Interviewer: The target is the bacterial small ribosomal subunit protein bS6.

Target sequence: MALFEHVLLLKQDLSSTDLSSELKNHEDTLKELHGNVVYKESWGLRNLAYPIKENKKAFYEFMNIEMPQENISQLNSKLNLNENVIRYLSIKVKSFGETPTLMNREKE

Starting antibody Fv: VH: QVQLVQSGAEVKKPGASVKVSCKASGYTEGFNLINWVRQAPGQGLEWIGVILPALEEPWLDQKFKDRVTITVDKSTSTAYMELSSLRSEDTAVYYCARQRVQRYYFPYWGQGTLVTVSS VL: EIVLTQSPATLSLSPGERATLSCRASESVPEPPNGALNWFQQKPGQPPKLLIHAASKLASGVPSRFSGSGSGTDFTLTISSLEPEDFAVYFCQQLQPTTSTFGGGTKVEIK

Predicted starting complex, target first:
């Protein structure tokens, strides 16, 4: 089991219902790949430095995840096929940090 | 070993612009932010803003939002801070500092870049 | 924005003495996970060096003679027995998700 800081960028025009469904589907995919979400945090709808797939903004969804490192390529393959995910990033870590993160919008 | 190497000292006239670079090297855990901080001679520290290089989105202190642009070149692992419409009170050492998104402190600092604004 | 006021501006002491540095905030400084109060040391010609984060947590590689305390609006940095390398300027910092401010500093100098 490896630990990752993980971010999804999702299309700017998703409804709150669609966004919740995408996050649920993502969690189910992680479970299928023998992983799980340890913590999740919405960073909200944010501007992009440049348009991605014709989006000028994206919903940023941060997660602390654990999964077998050998399964990360399968996760990426599923994310690449998801039209609602315009970008994703995963960075392996030795331990998770403080939650909520410094990016948390709830305290604005 | 984490290192942040900044560009060299600059001398500018009032009204000009300056662009300071900050090249990051070495492993850092997790998503990282690059903060920009300045220190006028004999004065304290003043926070300018921050960028998350992986996502290329900056946040600026309100007093700088109209004059500062923070960007990144991911291919060279280099962040940039550009300050325009320079005034004499902008004379300072400009620092970059690295921060993990899940940590509330700056453990790694660049060496500083002296910007002198004089007529 | 939170204004940090450090006192005294200058502290003149001898090696072996105890140094007590104050940082007062204009409003309550959030604690992790919502923010932090940090302390830095700075020597001439050098960048700041992190000493204490989250008011009281010692940073990696920092000697145990340094300690921090306080919460809310009143914070203290203590150096239990001054060493020659401790004569420097010390800054407090508050850090929140979208903003940070620093105190004006306390210079610890040889008496």
């Amino acid at each position: 089991m490896a630990l990752f800081e993980h971010v999804l960028l999702l299309k700017q025009d998703l409804s709150s219902t669609d966004l919740s469904s995408e996050l649920k589907n993502h969690e189910d995919t992680l479970k299928e790949l023998h992983g799980n979400v340890v913590y999740k945090e919405s960073w909200g709808l944010r501007n992009l430095a440049y348009p991605i797939k014709e989006n000028k903004k994206a919903f940023y969804e941060f997660m602390n995840i654990e999964m077998p490192q050998e399964n990360i390529s399968q996760l990426n393959s599923k994310l690449n096929l998801n039209e609602n995910v315009i970008r994703y990033l995963s960075i392996k870590v030795k331990s998770f940090g403080e939650t909520p993160t410094l990016m948390n919008r709830e305290k604005e | 070993q984490v290192q942040l190497v900044q560009s060299g000292a600059e001398v500018k006239k009032p009204g000009a612009s300056v662009k300071v670079s900050c090249k990051a090297s070495g492993y850092t855990e997790g998503f990282n932010l690059i903060n920009w901080v300045r220190q006028a001679p004999g004065q304290g520290l003043e926070w300018i803003g921050v960028i998350l290089p992986a996502l290329e989105e900056p946040w600026l202190d309100q007093k700088f939002k109209d004059r500062v642009t923070i960007t990144v070149d991911k291919s060279t692992s280099t962040a940039y801070m550009e300050l325009s419409s320079l005034r004499s009170e902008d004379t300072a050492v400009y620092y970059c500092a690295r921060q993990r998104v899940q940590r509330y402190y700056f453990p790694y600092w660049g060496q500083g870049t002296l910007v002198t604004v004089s007529s | 924005e939170i204004v940090l006021t450090q006192s005294p501006a200058t502290l003149s002491l001898s090696p072996g003495e105890r140094a007590t540095l104050s940082c007062r905030a204009s409003e309550s400084v959030p604690e992790p996970p919502n923010g932090a109060l940090n302390w830095f040391q700075q020597k001439p010609g050098q960048p700041p060096k992190l000493l204490i984060h989250a008011a009281s947590k010692l940073a990696s590689g920092v000697p145990s003679r340094f300690s921090g305390s306080g919460s809310g609006t009143d914070f203290t940095l203590t150096i239990s027995s001054l060493e020659p390398e401790d004569f420097a300027v010390y800054f407090c910092q508050q850090l929140q998700p979208t903003t940070s401010t620093f105190g004006g500093g306390t210079k610890v100098e040889i008496k």

All structures and effects on binding discussed here are computed, and none has been measured.

With each chain numbered sequentially, the first candidate is heavy G30→D + L55→W. How does it fare?

Designer: It is predicted to be harmful. It adds a charge to CDR-H1 and a bulky ring to CDR-H2, but neither it nor the starting design has a reliable pose, so contacts cannot say why. The starting design remains the template, our best so far.

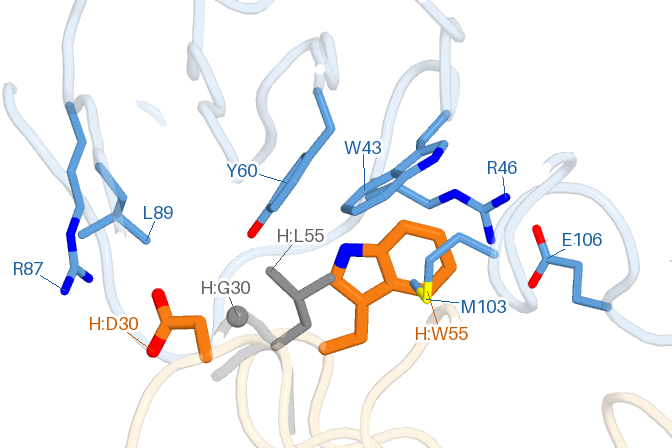
Heavy G30→D + L55→W near target W43, Y60 and R87, with the old binder laid onto the new pose, old side chains gray, new ones orange and target residues blue. Dashes in these pictures mark polar contacts in a single prediction; only those that persist from model to model count as bonds in the text.

Interviewer: What about heavy F31→M?

Designer: This is predicted to be harmless, with no real gain. A flexible hydrophobic chain replaces an aromatic ring in CDR-H1, the placement stays uncertain, and the template is unchanged.

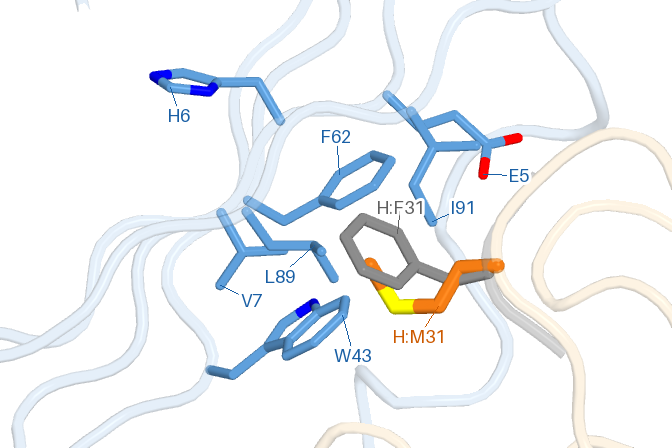
Heavy F31→M with target E5, V7, L89 and I91.

Interviewer: And heavy Q102→F + R103→P?

Designer: The pair is predicted to be harmful. CDR-H3 loses two polar side chains and gains a proline that restricts its backbone. Without a dependable pose, the cause stays open.

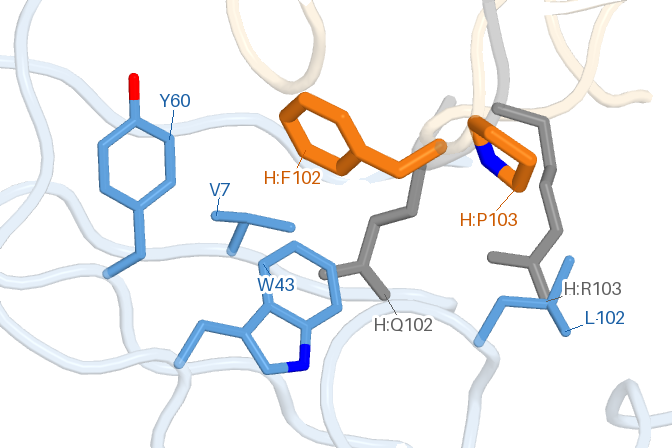
Heavy Q102→F + R103→P near target V7, W43 and Y60, with the old binder overlaid on the new pose.

Interviewer: What does heavy L55→Q do?

Designer: The prediction is harmful, again with no clear pose. Both glutamine and tryptophan appear in poorer candidates, so leucine may suit this position, although tryptophan is never tried alone.

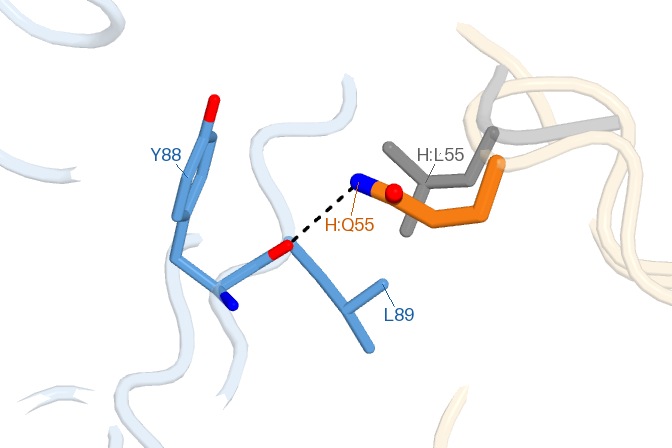
Heavy L55→Q near target Y88 and L89, with the old binder overlaid on the new pose.

Interviewer: How about light P33→S?

Designer: It is predicted to be very helpful and becomes the template. The antibody now adopts a well-defined pose, yet this CDR-L1 serine only grazes target T99. That contact hardly explains the gain; perhaps removing proline lets the loop settle differently.

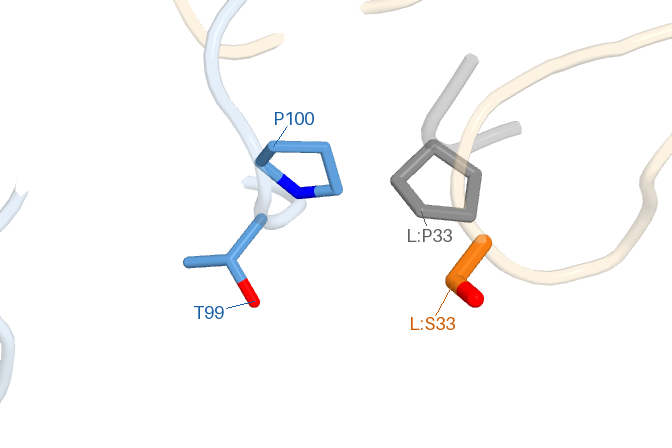
Light P33→S with target T99 and P100.

Interviewer: What happens with light P97→T?

Designer: That is predicted to be very harmful. In the template, this CDR-L3 proline rests against target L102 and N104; with threonine, the pose becomes unreliable. The ring may supply both a packing surface and a useful loop shape.

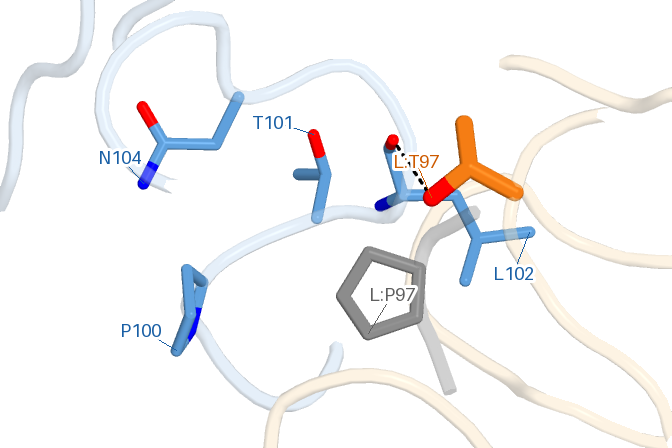
Light P97→T with target L102 and N104.

Interviewer: And heavy F31→M + Q102→E?

Designer: Together they are predicted to be very harmful, leaving no clear pose. Heavy F31 normally packs against target E5, V7, L89 and I91. Heavy Q102 hydrogen-bonds to target N64 and the backbone of target E98. Losing the ring could weaken packing, and glutamate lacks glutamine's side-chain hydrogen-bond donor. Methionine's earlier neutral result comes from a template without a settled pose, so neither mutation can be singled out.

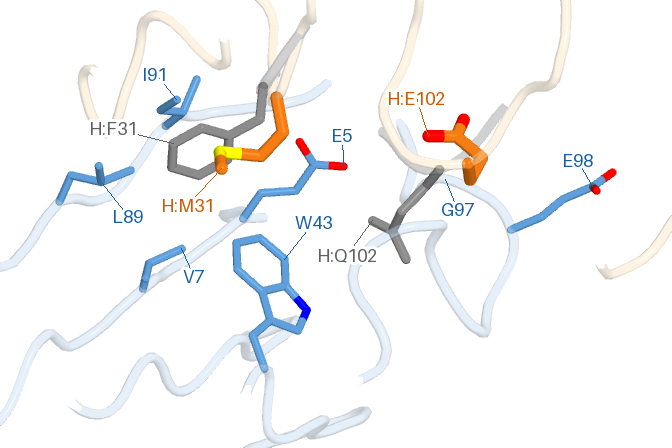
Heavy F31→M + Q102→E with target V7, L89, I91 and E98.

Interviewer: What about heavy F31→R?

Designer: It is predicted to be very harmful too. Phenylalanine covers a largely hydrophobic patch of target strands while its backbone hydrogen-bonds to target E5. With arginine the pose is uncertain, probably because a charge is costly to bury there, even beside a glutamate.

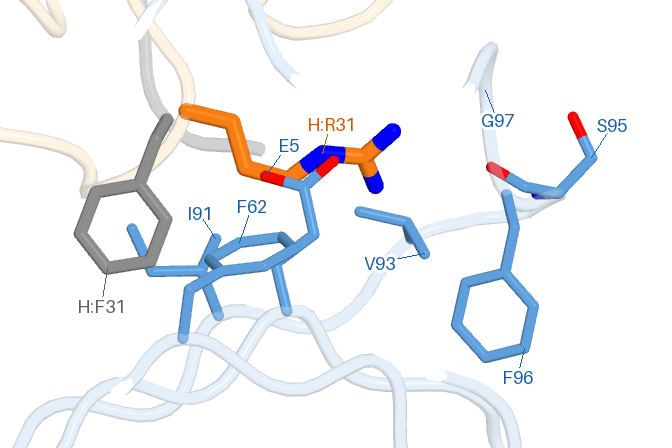
Heavy F31→R near target E5, F62 and I91, with the variant overlaid on the earlier pose.

Interviewer: How does heavy Y104→F fare?

Designer: Removing that one hydroxyl is predicted to be very harmful. The ring still lies against target E98 and L102, but the hydrogen bond to the backbone of target P100 disappears. Heavy V101 also loses its backbone bond with target L102, suggesting that the hydroxyl helps position CDR-H3.

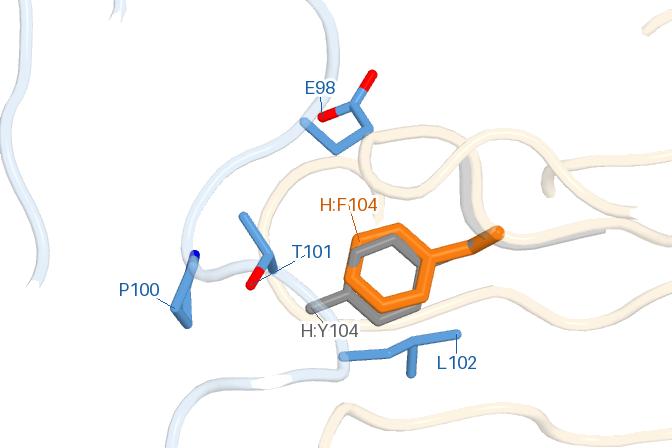
Heavy Y104→F with target E98, P100 and L102.

Interviewer: And heavy G30→I + L33→V?

Designer: This candidate is predicted to be very harmful. Valine keeps leucine's contact with target L102. Where glycine skims target E5, I91, K92 and V93, isoleucine packs against target V7, W43 and Y60 in a shifted pose. Heavy E29 gains a salt bridge to target R87 but loses its hold on target V93 and K94. The new contacts apparently fail to compensate, though neither mutation is isolated.

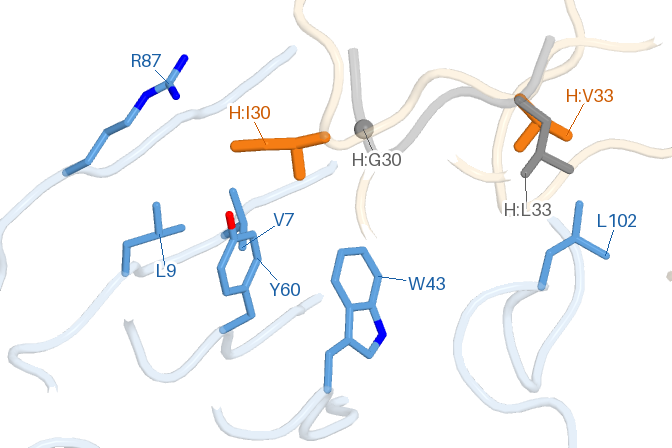
Heavy G30→I + L33→V near target V7, W43, Y60 and L102, with the old binder overlaid on the new pose.

Interviewer: What does heavy Y104→M do?

Designer: The predicted effect is very harmful. Methionine only brushes target E98, P100 and L102, and heavy V101 again loses its backbone bond. Both replacements lack tyrosine's hydroxyl, which supports the idea that hydrophobic contact alone is insufficient here.

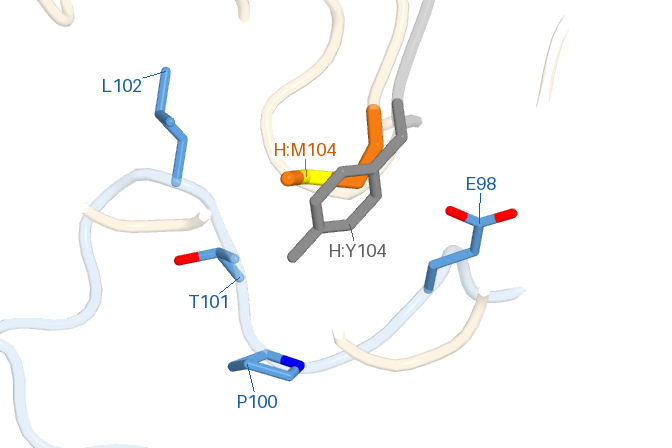
Heavy Y104→M with target E98, P100 and L102.

Interviewer: How about heavy Q102→K?

Designer: It is predicted to be helpful and joins light S33 in the template. Glutamine contacts target F62, G97, E98 and T101; lysine instead lies against target Y39 and E41, keeping a hydrogen bond to target N64. The pose shifts, and heavy F31 gains target H6 and F62. A positive charge may suit the neighborhood of target E41, but no salt bridge is modelled, and the rearrangement could matter more.

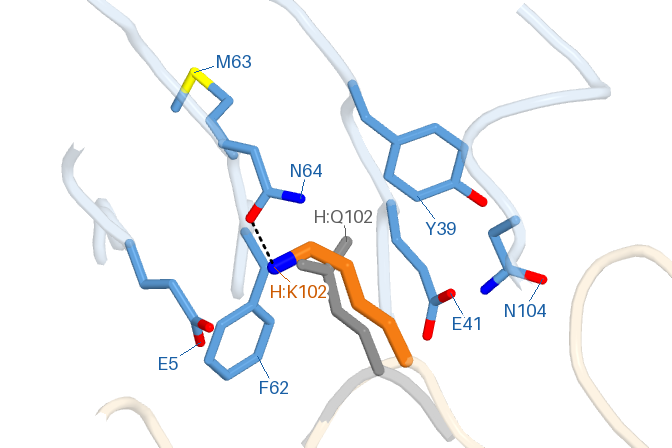
Heavy Q102→K near target Y39, E41 and N64, with the old binder overlaid on the new pose.

Interviewer: And heavy P53→T + K102→L?

Designer: The pair is predicted to be helpful, and both enter the template. Leucine keeps the packing against target Y39 and E41, gives up the bond to target N64 and adds contact with target F62. Light N34 gains a backbone hydrogen bond to target E41. Leucine plausibly suits the two aromatic neighbors, so charge seems dispensable. Heavy position 53 makes no consistent contact before or after, but could affect CDR-H2's shape, so the credit cannot be assigned.

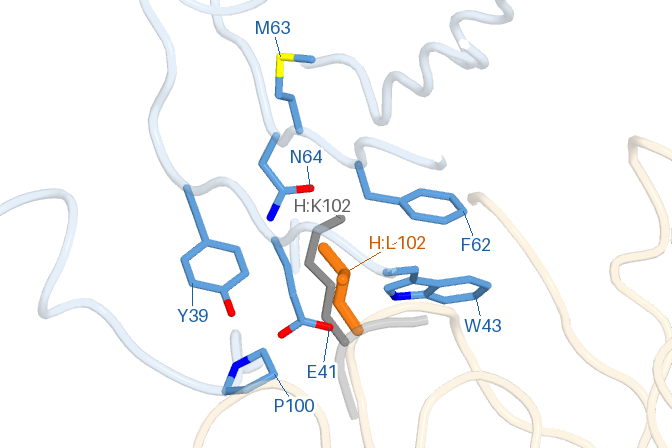
Heavy K102→L with target Y39, E41, F62 and N64.

Interviewer: What happens with light S33→P?

Designer: Restoring proline is predicted to be harmful, so serine stays. Either residue scarcely reaches target Y39 and E41, but with proline, light N34 loses its contacts with target E41 and heavy L102 loses target F62. This position seems to act indirectly, through loop shape.

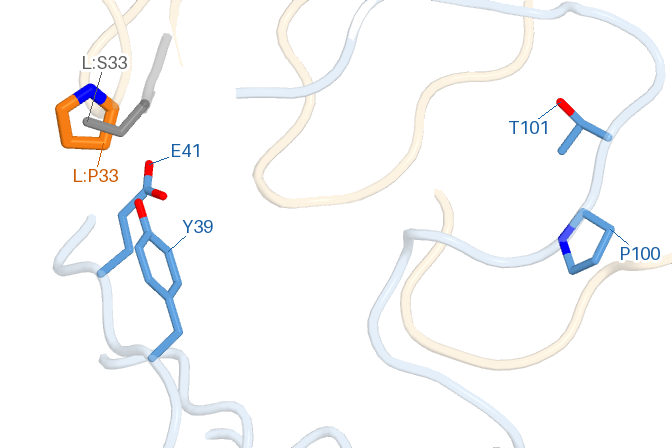
Light S33→P with target Y39 and E41.

Interviewer: And heavy G30→Q?

Designer: That mutation is predicted to be very harmful, with no trustworthy pose remaining. Glycine makes only glancing contact with target E5, I91 and V93. Every candidate replacing it fares worse, and this one isolates the change, suggesting that the loop needs glycine's small size or backbone freedom.

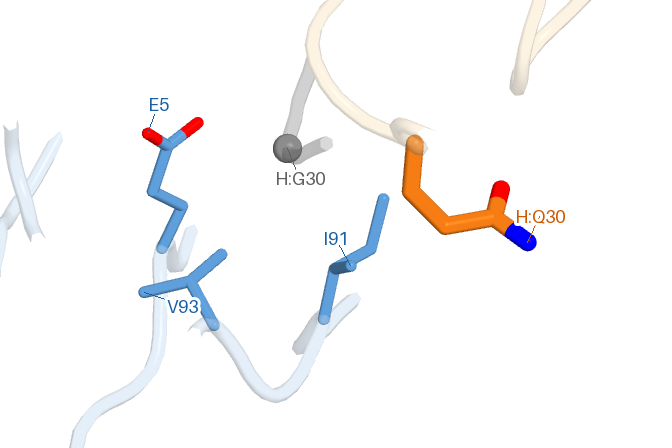
Heavy G30→Q near target E5, I91 and V93, with the variant overlaid on the earlier pose.

Interviewer: Which design is best overall?

Designer: The one carrying light P33→S with heavy P53→T + Q102→L, a combination predicted to be very helpful relative to the start.

Its sequence: VH: QVQLVQSGAEVKKPGASVKVSCKASGYTEGFNLINWVRQAPGQGLEWIGVILTALEEPWLDQKFKDRVTITVDKSTSTAYMELSSLRSEDTAVYYCARQRVLRYYFPYWGQGTLVTVSS VL: EIVLTQSPATLSLSPGERATLSCRASESVPEPSNGALNWFQQKPGQPPKLLIHAASKLASGVPSRFSGSGSGTDFTLTISSLEPEDFAVYFCQQLQPTTSTFGGGTKVEIK

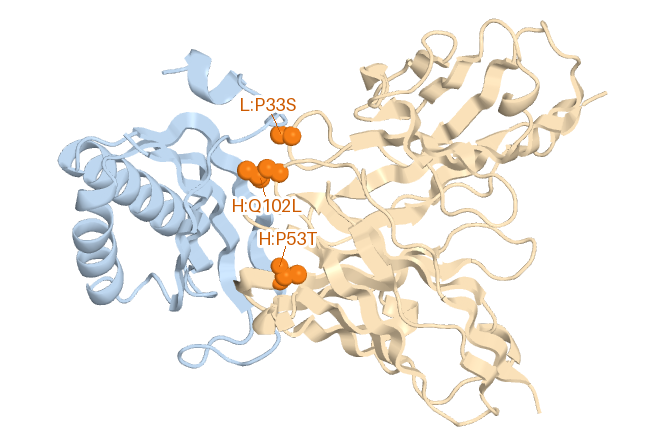
The whole final complex, with the target pale blue, the binder pale orange and side chains that differ from the start as orange spheres.

Interviewer: So what does this target want from a binder?

Designer: The predictions favor hydrophobic cover for its strands: aromatic heavy F31 over target V7, F62, L89 and I91, heavy L55 against target L89, and aliphatic heavy V101 and L102 around target F62. Heavy W59 and light P97 and T98 pack around target W43.

Polar partners complete the modelled interface. Acidic heavy E57 pairs with target R87, and basic heavy R100 with target E5. Heavy E29 hydrogen-bonds to the backbone of target K94 and S95, while heavy Y104 and the light N34 backbone bond to target E41. Several of these positions are never mutated, so their roles rest on contacts alone.

The predictions also favor glycine at heavy 30, serine over proline at light 33, and proline at light 97, probably for loop shape. They argue against putting arginine at heavy 31 or removing the hydroxyl at heavy 104, although those mutations precede the shift to the final pose.